User: The target is the Gll3429 protein: MEVSKIDAGRDETCEHTGLHPEAVARAAARVGALAHINELAQLFAAFGDPTRLRILTALRSGDLCVCDLTAVLGMTASAVSHQLRLLRNLRLVRSRKVGRVVYYHLDDEHVLNLLAQGEAHIRHD
The starting nanobody is: QVQLVETGGGLVQAGGSLRLSCAASGSSLSRYSMGWFRQAPGKEREFVATISGSGGYIYYADSVKGRFTISRDNGKNMVYLQMHSLKPEDTAIYYCAARDSVPYEGAQFYDYWGQGTQVTVSS

Predicted structure:
Amino acid sequence: MEVSKIDAGRDETCEHTGLHPEAVARAAARVGALAHINELAQLFAAFGDPTRLRILTALRSGDLCVCDLTAVLGMTASAVSHQLRLLRNLRLVRSRKVGRVVYYHLDDEHVLNLLAQGEAHIRHD
Amino acid sequence: QVQLVETGGGLVQAGGSLRLSCAASGSSLSRYSMGWFRQAPGKEREFVATISGSGGYIYYADSVKGRFTISRDNGKNMVYLQMHSLKPEDTAIYYCAARDSVPYEGAQFYDYWGQGTQVTVSS
Repeated sequence: MEVSKIDAGRDETCEHTGLHPEAVARAAARVGALAHINELAQLFAAFGDPTRLRILTALRSGDLCVCDLTAVLGMTASAVSHQLRLLRNLRLVRSRKVGRVVYYHLDDEHVLNLLAQGEAHIRHD
Repeated sequence: QVQLVETGGGLVQAGGSLRLSCAASGSSLSRYSMGWFRQAPGKEREFVATISGSGGYIYYADSVKGRFTISRDNGKNMVYLQMHSLKPEDTAIYYCAARDSVPYEGAQFYDYWGQGTQVTVSS
């Protein structure tokens, strides 16, 4: 296989033959201090889906049932229910029953903060 | 269970000011979004203001924006509504409410309610 003819020693290799012990130690300490990294990765993966983002955005306006969300998103009830189950398992939404209707809402303010920070980062001028 | 008690209502002349307080007991308010709603005789309960648990998200009804300020002191388990430039149209019973989620303007999704405090604005 021809490896894109990259100039050896410039873009893909480290010119230094040893480790940088102080930098490595600092980086390792920071990585080791990051508790729950798998859970964090799952949380961010949930935000990496346009359908789930639309659901979370719709819920910023108040509690909605599955039927409300099907109307907003143009999706089937089974598809919406599947997405809500994923979001609930990651504690991004919660549900409660009022009479015979199950309503969904954002879990807490952290969900708003995550959405807002993402929007701020990619804000279109 | 959260129990809410409003105080600070009363009679005030148009243009005057009042500060309503809402004291909570039974659990910490810090995770709850809090709202103020009001109801005039013969009318439906209407949204006034809401504030998130941290205070980072605040929304007002258009009719009170610029005149009313909602705030909270989680250390004292208190929520306040500072009202300025009061009008006769502001006359109503004011209710404090709590919901275990992000702020929302619809009264139907608030789980805990106070008994209300009367605000009367004379012309």
Where do they meet?

Model: Numbering each chain sequentially, the binder's CDR2 meets target Glu109, Leu112 and Asn113 on a helix. CDR3 covers target strand residues, including Arg94, Arg96, His105 and Leu106, and the loop around Asp63. All structures and outcomes here are computed predictions, not measurements.

User: Binder Gly53 grazes target Glu109, Ser101 hydrogen-bonds to target His105 and Leu106, and Tyr104 rests on target Ser61 and Gly62. Are G53S, S101A and Y104T likely to make the binder stickier?

Model: Yes, it is predicted to be stickier, and this variant becomes the parent for further mutations. Ser53 hydrogen-bonds to target Glu109 and Thr104 to Asp63, while Ala101 keeps only its packing. Elsewhere, binder Gln108 and Phe109 reach target Val98, and binder Asp100 loses its salt bridge to Arg94. Pairing hydroxyls with carboxylates may help, though no mutation is isolated.

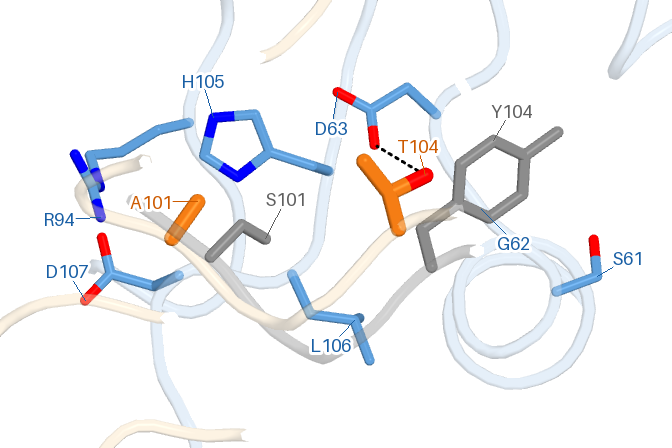
S101A and Y104T near target Asp63 and His105, with old side chains gray, new ones orange and target residues blue. These views use one predicted model apiece and draw its polar contacts as dashes; some don't hold up in repeat predictions, and the text doesn't count them.

User: Binder Ala101 lies against target His105. Would A101T be an affinity-maturing change?

Model: No, predicted affinity stays flat, so the parent stands. Thr101 hydrogen-bonds to target His105 and the Leu106 and Asp107 backbone, and the Arg94 salt bridge returns. The new bonds may only repay the cost of shedding water.

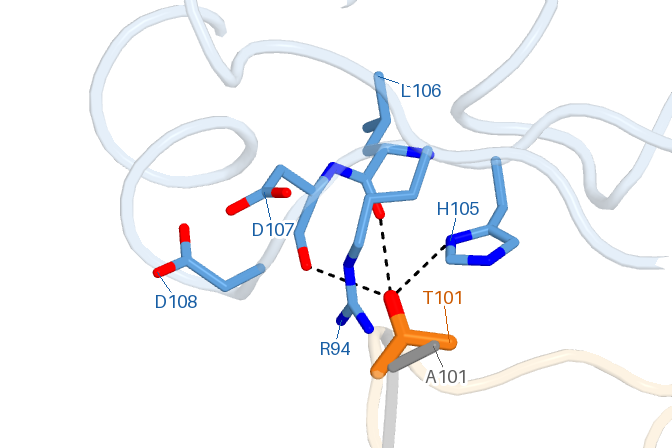
A101T beside target His105, Leu106 and Asp107.

User: Binder Val102 nestles against target Leu106, Asp108 and Leu112. What's the binding outcome of V102P?

Model: A predicted improvement, giving a new parent. Pro102 touches the same residues, and binder Ser53 adds a backbone hydrogen bond to target Glu109. Proline probably stiffens CDR3 in a suitable shape while preserving nonpolar contact.

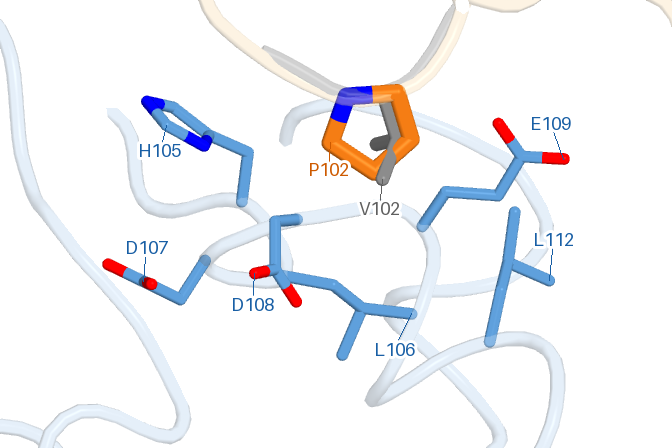
V102P against target Leu106, Asp108 and Leu112.

User: Binder Asp111 forms a salt bridge with target Arg96. Predict the consequence of D111M for target engagement.

Model: Probably no change, so Asp111 stays. Met111 lies along target Arg96, which loses its backbone hydrogen bond with binder Phe109. Packing may compensate for the lost polar contacts.

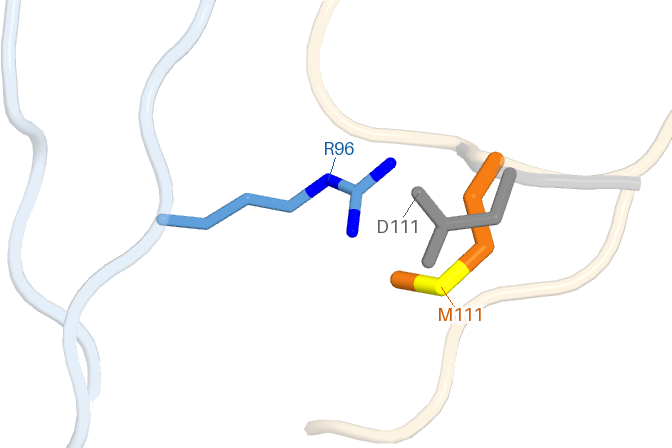
D111M beside target Arg96.

User: Binder Tyr57 touches target Glu109 and Leu112 and hydrogen-bonds to Asn113. Is Y57F likely to make the binder stickier?

Model: No, modelled binding is unchanged, and the parent stays. Phe57 loses the hydrogen bond but keeps the packing and reaches target Ala116, suggesting that the ring matters more than its hydroxyl.

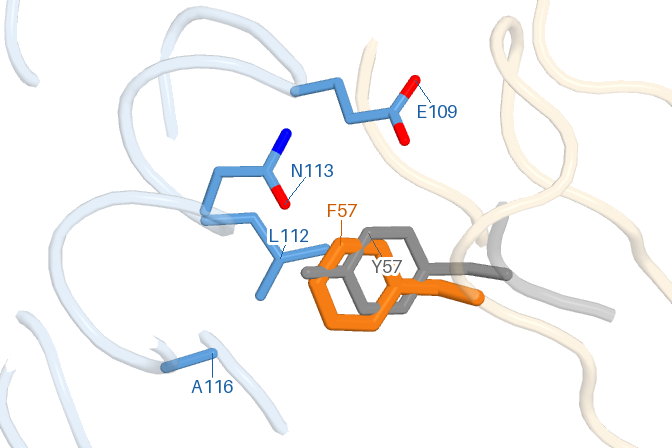
Y57F against target Glu109, Leu112, Asn113 and Ala116.

User: Binder Ser54 hydrogen-bonds to target Glu109, Arg99 pairs with target Asp63, Phe109 contacts target Asp63, Val98 and Tyr103, and Tyr110 grazes target Arg96. Would S54R, R99T, F109Y and Y110Q mature affinity?

Model: No, they sharply erode predicted affinity and are dropped. The variant cannot be placed reliably, so its contacts are unknown. Removing a hydroxyl and a positive charge that both face acidic residues may contribute.

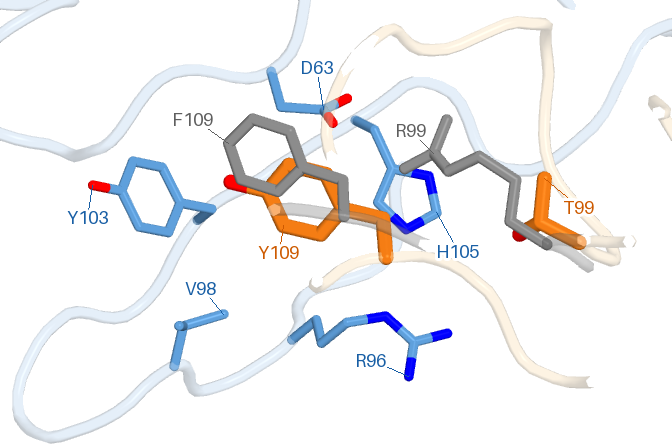
F109Y and R99T with target Asp63, Arg96, Val98 and Tyr103.

User: Binder Leu29 has no stable contact, Pro102 sits against target Leu106, Asp108 and Leu112, and Thr104 only brushes target Gly62 and Asp63 in this parent. What's the binding outcome of L29I, P102V and T104Y?

Model: A large predicted reduction, so the parent stands. Ile29 stays out of contact, Val102 keeps proline's neighbours, and Tyr104 rests on target Ser61 and Gly62. Binder Ser53 loses its backbone bond to Glu109, and binder Gln108 leaves Val98. Undoing the proline probably explains part of the drop.

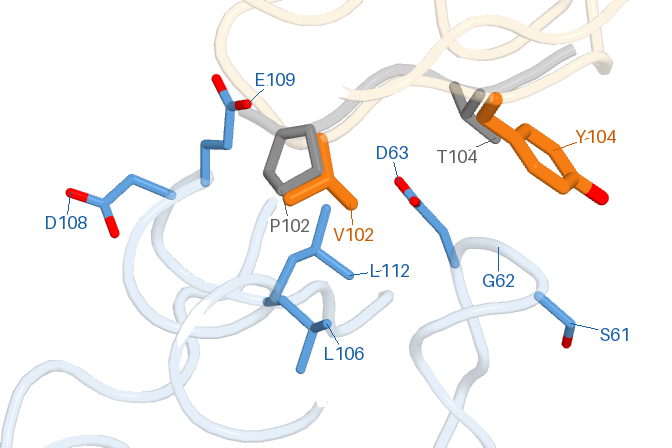
P102V and T104Y near target Ser61, Gly62, Leu106 and Leu112.

User: Binder Ala101, Pro102 and Gln108 touch target His105, the Leu106 patch and Val98, respectively. How would A101S, P102V and Q108E affect engagement?

Model: Much weaker engagement is expected, and none is kept. Ser101 bonds to the backbone of target Leu106, but Val102 loses target Asp108 and Glu108 leaves target Val98. Backbone bonds with target Glu109 and Arg96 also go, perhaps reflecting a looser CDR3.

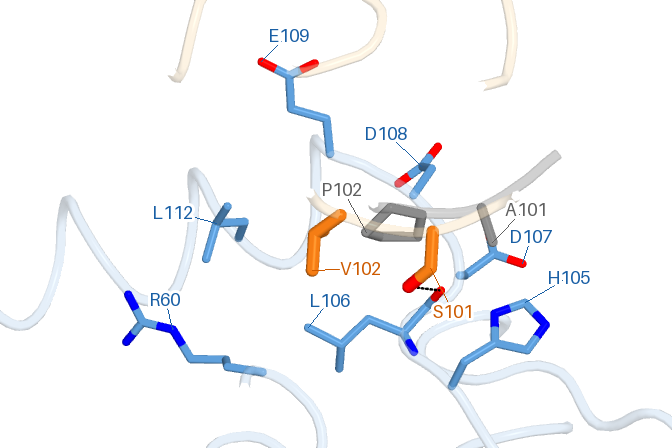
P102V and A101S near target His105, Leu106 and Asp108.

User: Binder Phe109 lies against target Asp63, Val98 and Tyr103. Is F109L likely to make the binder stickier?

Model: No, it is predicted to be less sticky, so Phe109 stays. Leu109 touches target Asp63, Arg96 and Tyr103 but misses Val98. The broad aromatic ring probably spans this surface better.

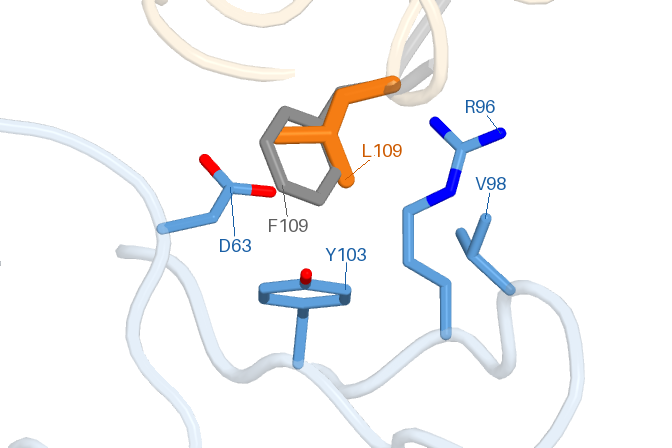
F109L among target Asp63, Arg96, Val98 and Tyr103.

User: Binder Leu29, Ser33 and Glu105 lack stable contacts, while Tyr57 meets target Glu109, Leu112 and Asn113. Would L29I, S33T, Y57W and E105P mature affinity?

Model: Yes, computed affinity improves, and this becomes the parent. Trp57 retains the hydrogen bond to target Asn113 and reaches Ala116. Ile29 and Thr33 make no lasting contact, Pro105 skims target Ser61 and Gly62, and binder Thr104 gains packing and a backbone bond with target Asp63. The larger ring or a stiffer loop could be responsible.

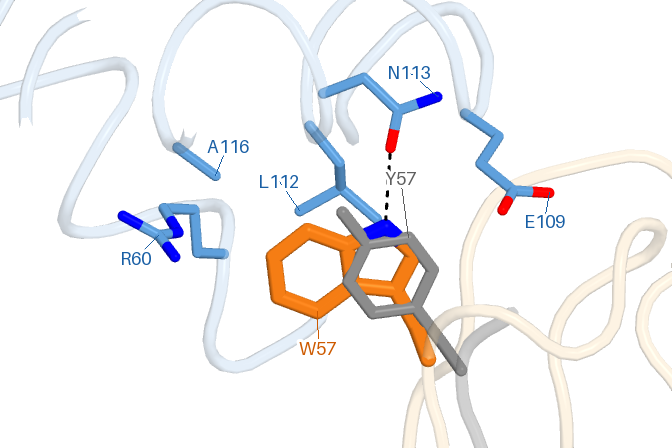
Y57W against target Leu112, Asn113 and Ala116.

User: Binder Gly56 grazes target Glu109, Trp57 covers that helix, and Asp100 has a backbone bond with target Arg94. What's the binding outcome of G56T, W57F and D100E?

Model: No meaningful shift is predicted, so the parent remains. Thr56 brushes the helix, Phe57 covers it without bonding to target Asn113, and Glu100 keeps the backbone bond. Different aromatic rings seem acceptable at binder position 57.

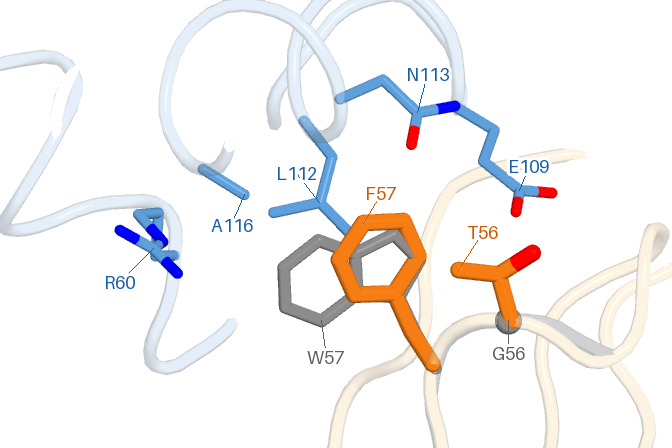
W57F and G56T near target Glu109, Leu112 and Asn113.

User: Binder Trp57 and Pro102 both touch target Leu112, and Thr104 hydrogen-bonds to target Asp63. Predict engagement after W57Y, P102V and T104Y.

Model: Probably far weaker, so the parent is retained. No dependable arrangement emerges to show contacts. The earlier variant combining Val102 and Tyr104 also falls steeply, which points toward those CDR3 mutations.

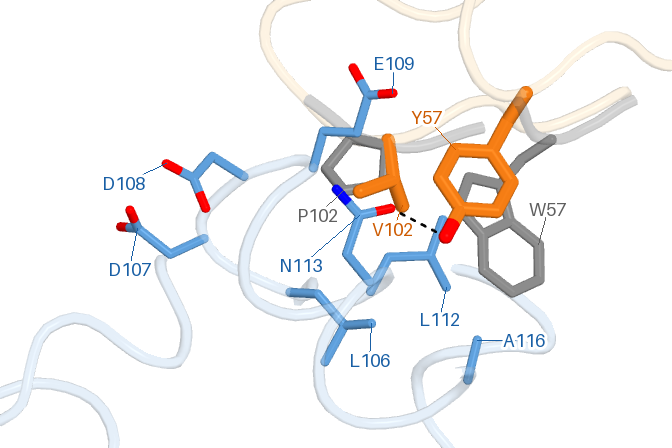
W57Y and P102V with target Leu106, Leu112 and Asn113.

User: Binder Ser52 and Ser54 hydrogen-bond to target Glu109, and Ala101 touches target His105. Are S52N, S54H and A101H likely to make the binder stickier?

Model: No, it is modelled as far less sticky, and they are discarded. Asn52 and His54 make no hydrogen bonds to target Glu109. His101 still touches target His105, but binder Asp100 loses its bond to Arg94. Disrupting the serine cluster is a plausible cause, as is crowding at 101.

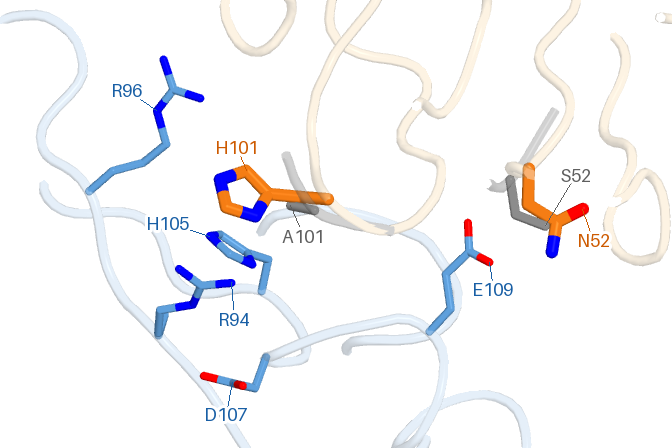
A101H and S52N near target Arg94, His105 and Glu109.

User: Binder Ser53 bonds to target Glu109, Arg99 pairs with target Asp63, Ala101 touches target His105, and Pro103 skims target Gly62 and Leu112. Would S53G, R99Y, A101K and P103I mature affinity?

Model: No, predicted affinity erodes severely, leaving the parent in place. The variant's position is too uncertain to assign contacts. Lost polar partners, added bulk and a more flexible loop could each contribute.

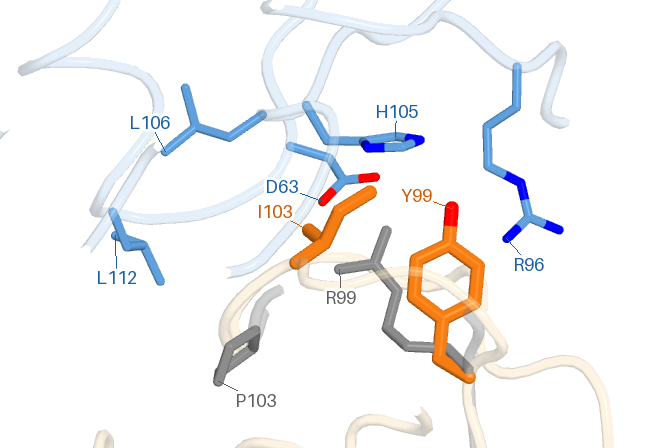
P103I and R99Y laid onto the parent's pose, near target Asp63, Arg96 and Leu112.

User: Binder Gly56 lightly touches target Glu109. What's the binding outcome of G56D?

Model: No meaningful predicted shift, so Gly56 stays. Asp56 sits near the like charge of target Glu109, and binder Ser53 loses its backbone bond there. These contacts don't explain the tolerance.

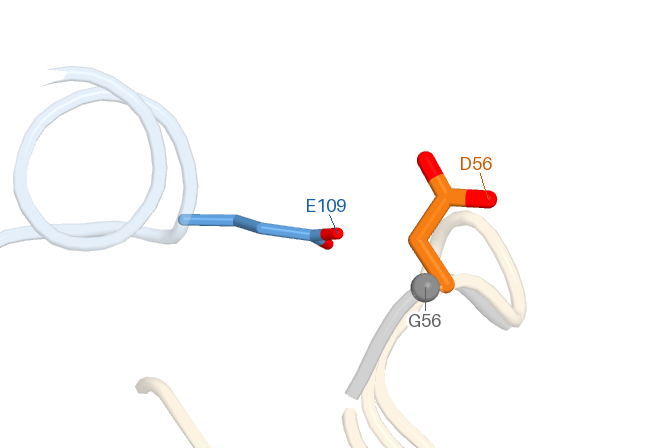
G56D beside target Glu109.

User: Which design is best overall?

Model: The parent carrying L29I, S33T, G53S, Y57W, S101A, V102P, Y104T and E105P: QVQLVETGGGLVQAGGSLRLSCAASGSSISRYTMGWFRQAPGKEREFVATISSSGGWIYYADSVKGRFTISRDNGKNMVYLQMHSLKPEDTAIYYCAARDAPPTPGAQFYDYWGQGTQVTVSS
It is predicted to bind far better than the start, with moderate confidence in its interface.

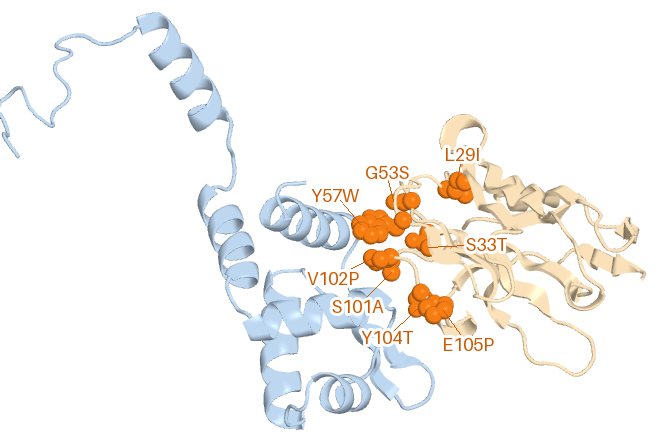
The final complex, with target pale blue, binder pale orange and mutated side chains as orange spheres.

User: What does this target want from a binder?

Model: The predictions favor small hydrogen-bond donors at its acidic residues: binder serines 52 to 54 around target Glu109, and Thr104, supported by Arg99, at target Asp63. That evidence comes from combined mutations. Single mutations support binder Pro102 against target Leu106 and Leu112, and Phe109 across target Val98 and Tyr103. Binder position 57 suits an aromatic ring, and 101 accepts alanine or threonine, while 56 and 111 tolerate the changes tried.

They argue against reverting binder Pro102, especially alongside Tyr104, swapping Phe109 for leucine, or putting bulky residues into the serine cluster or position 101. Extra hydrogen bonds alone do not ensure better predicted binding.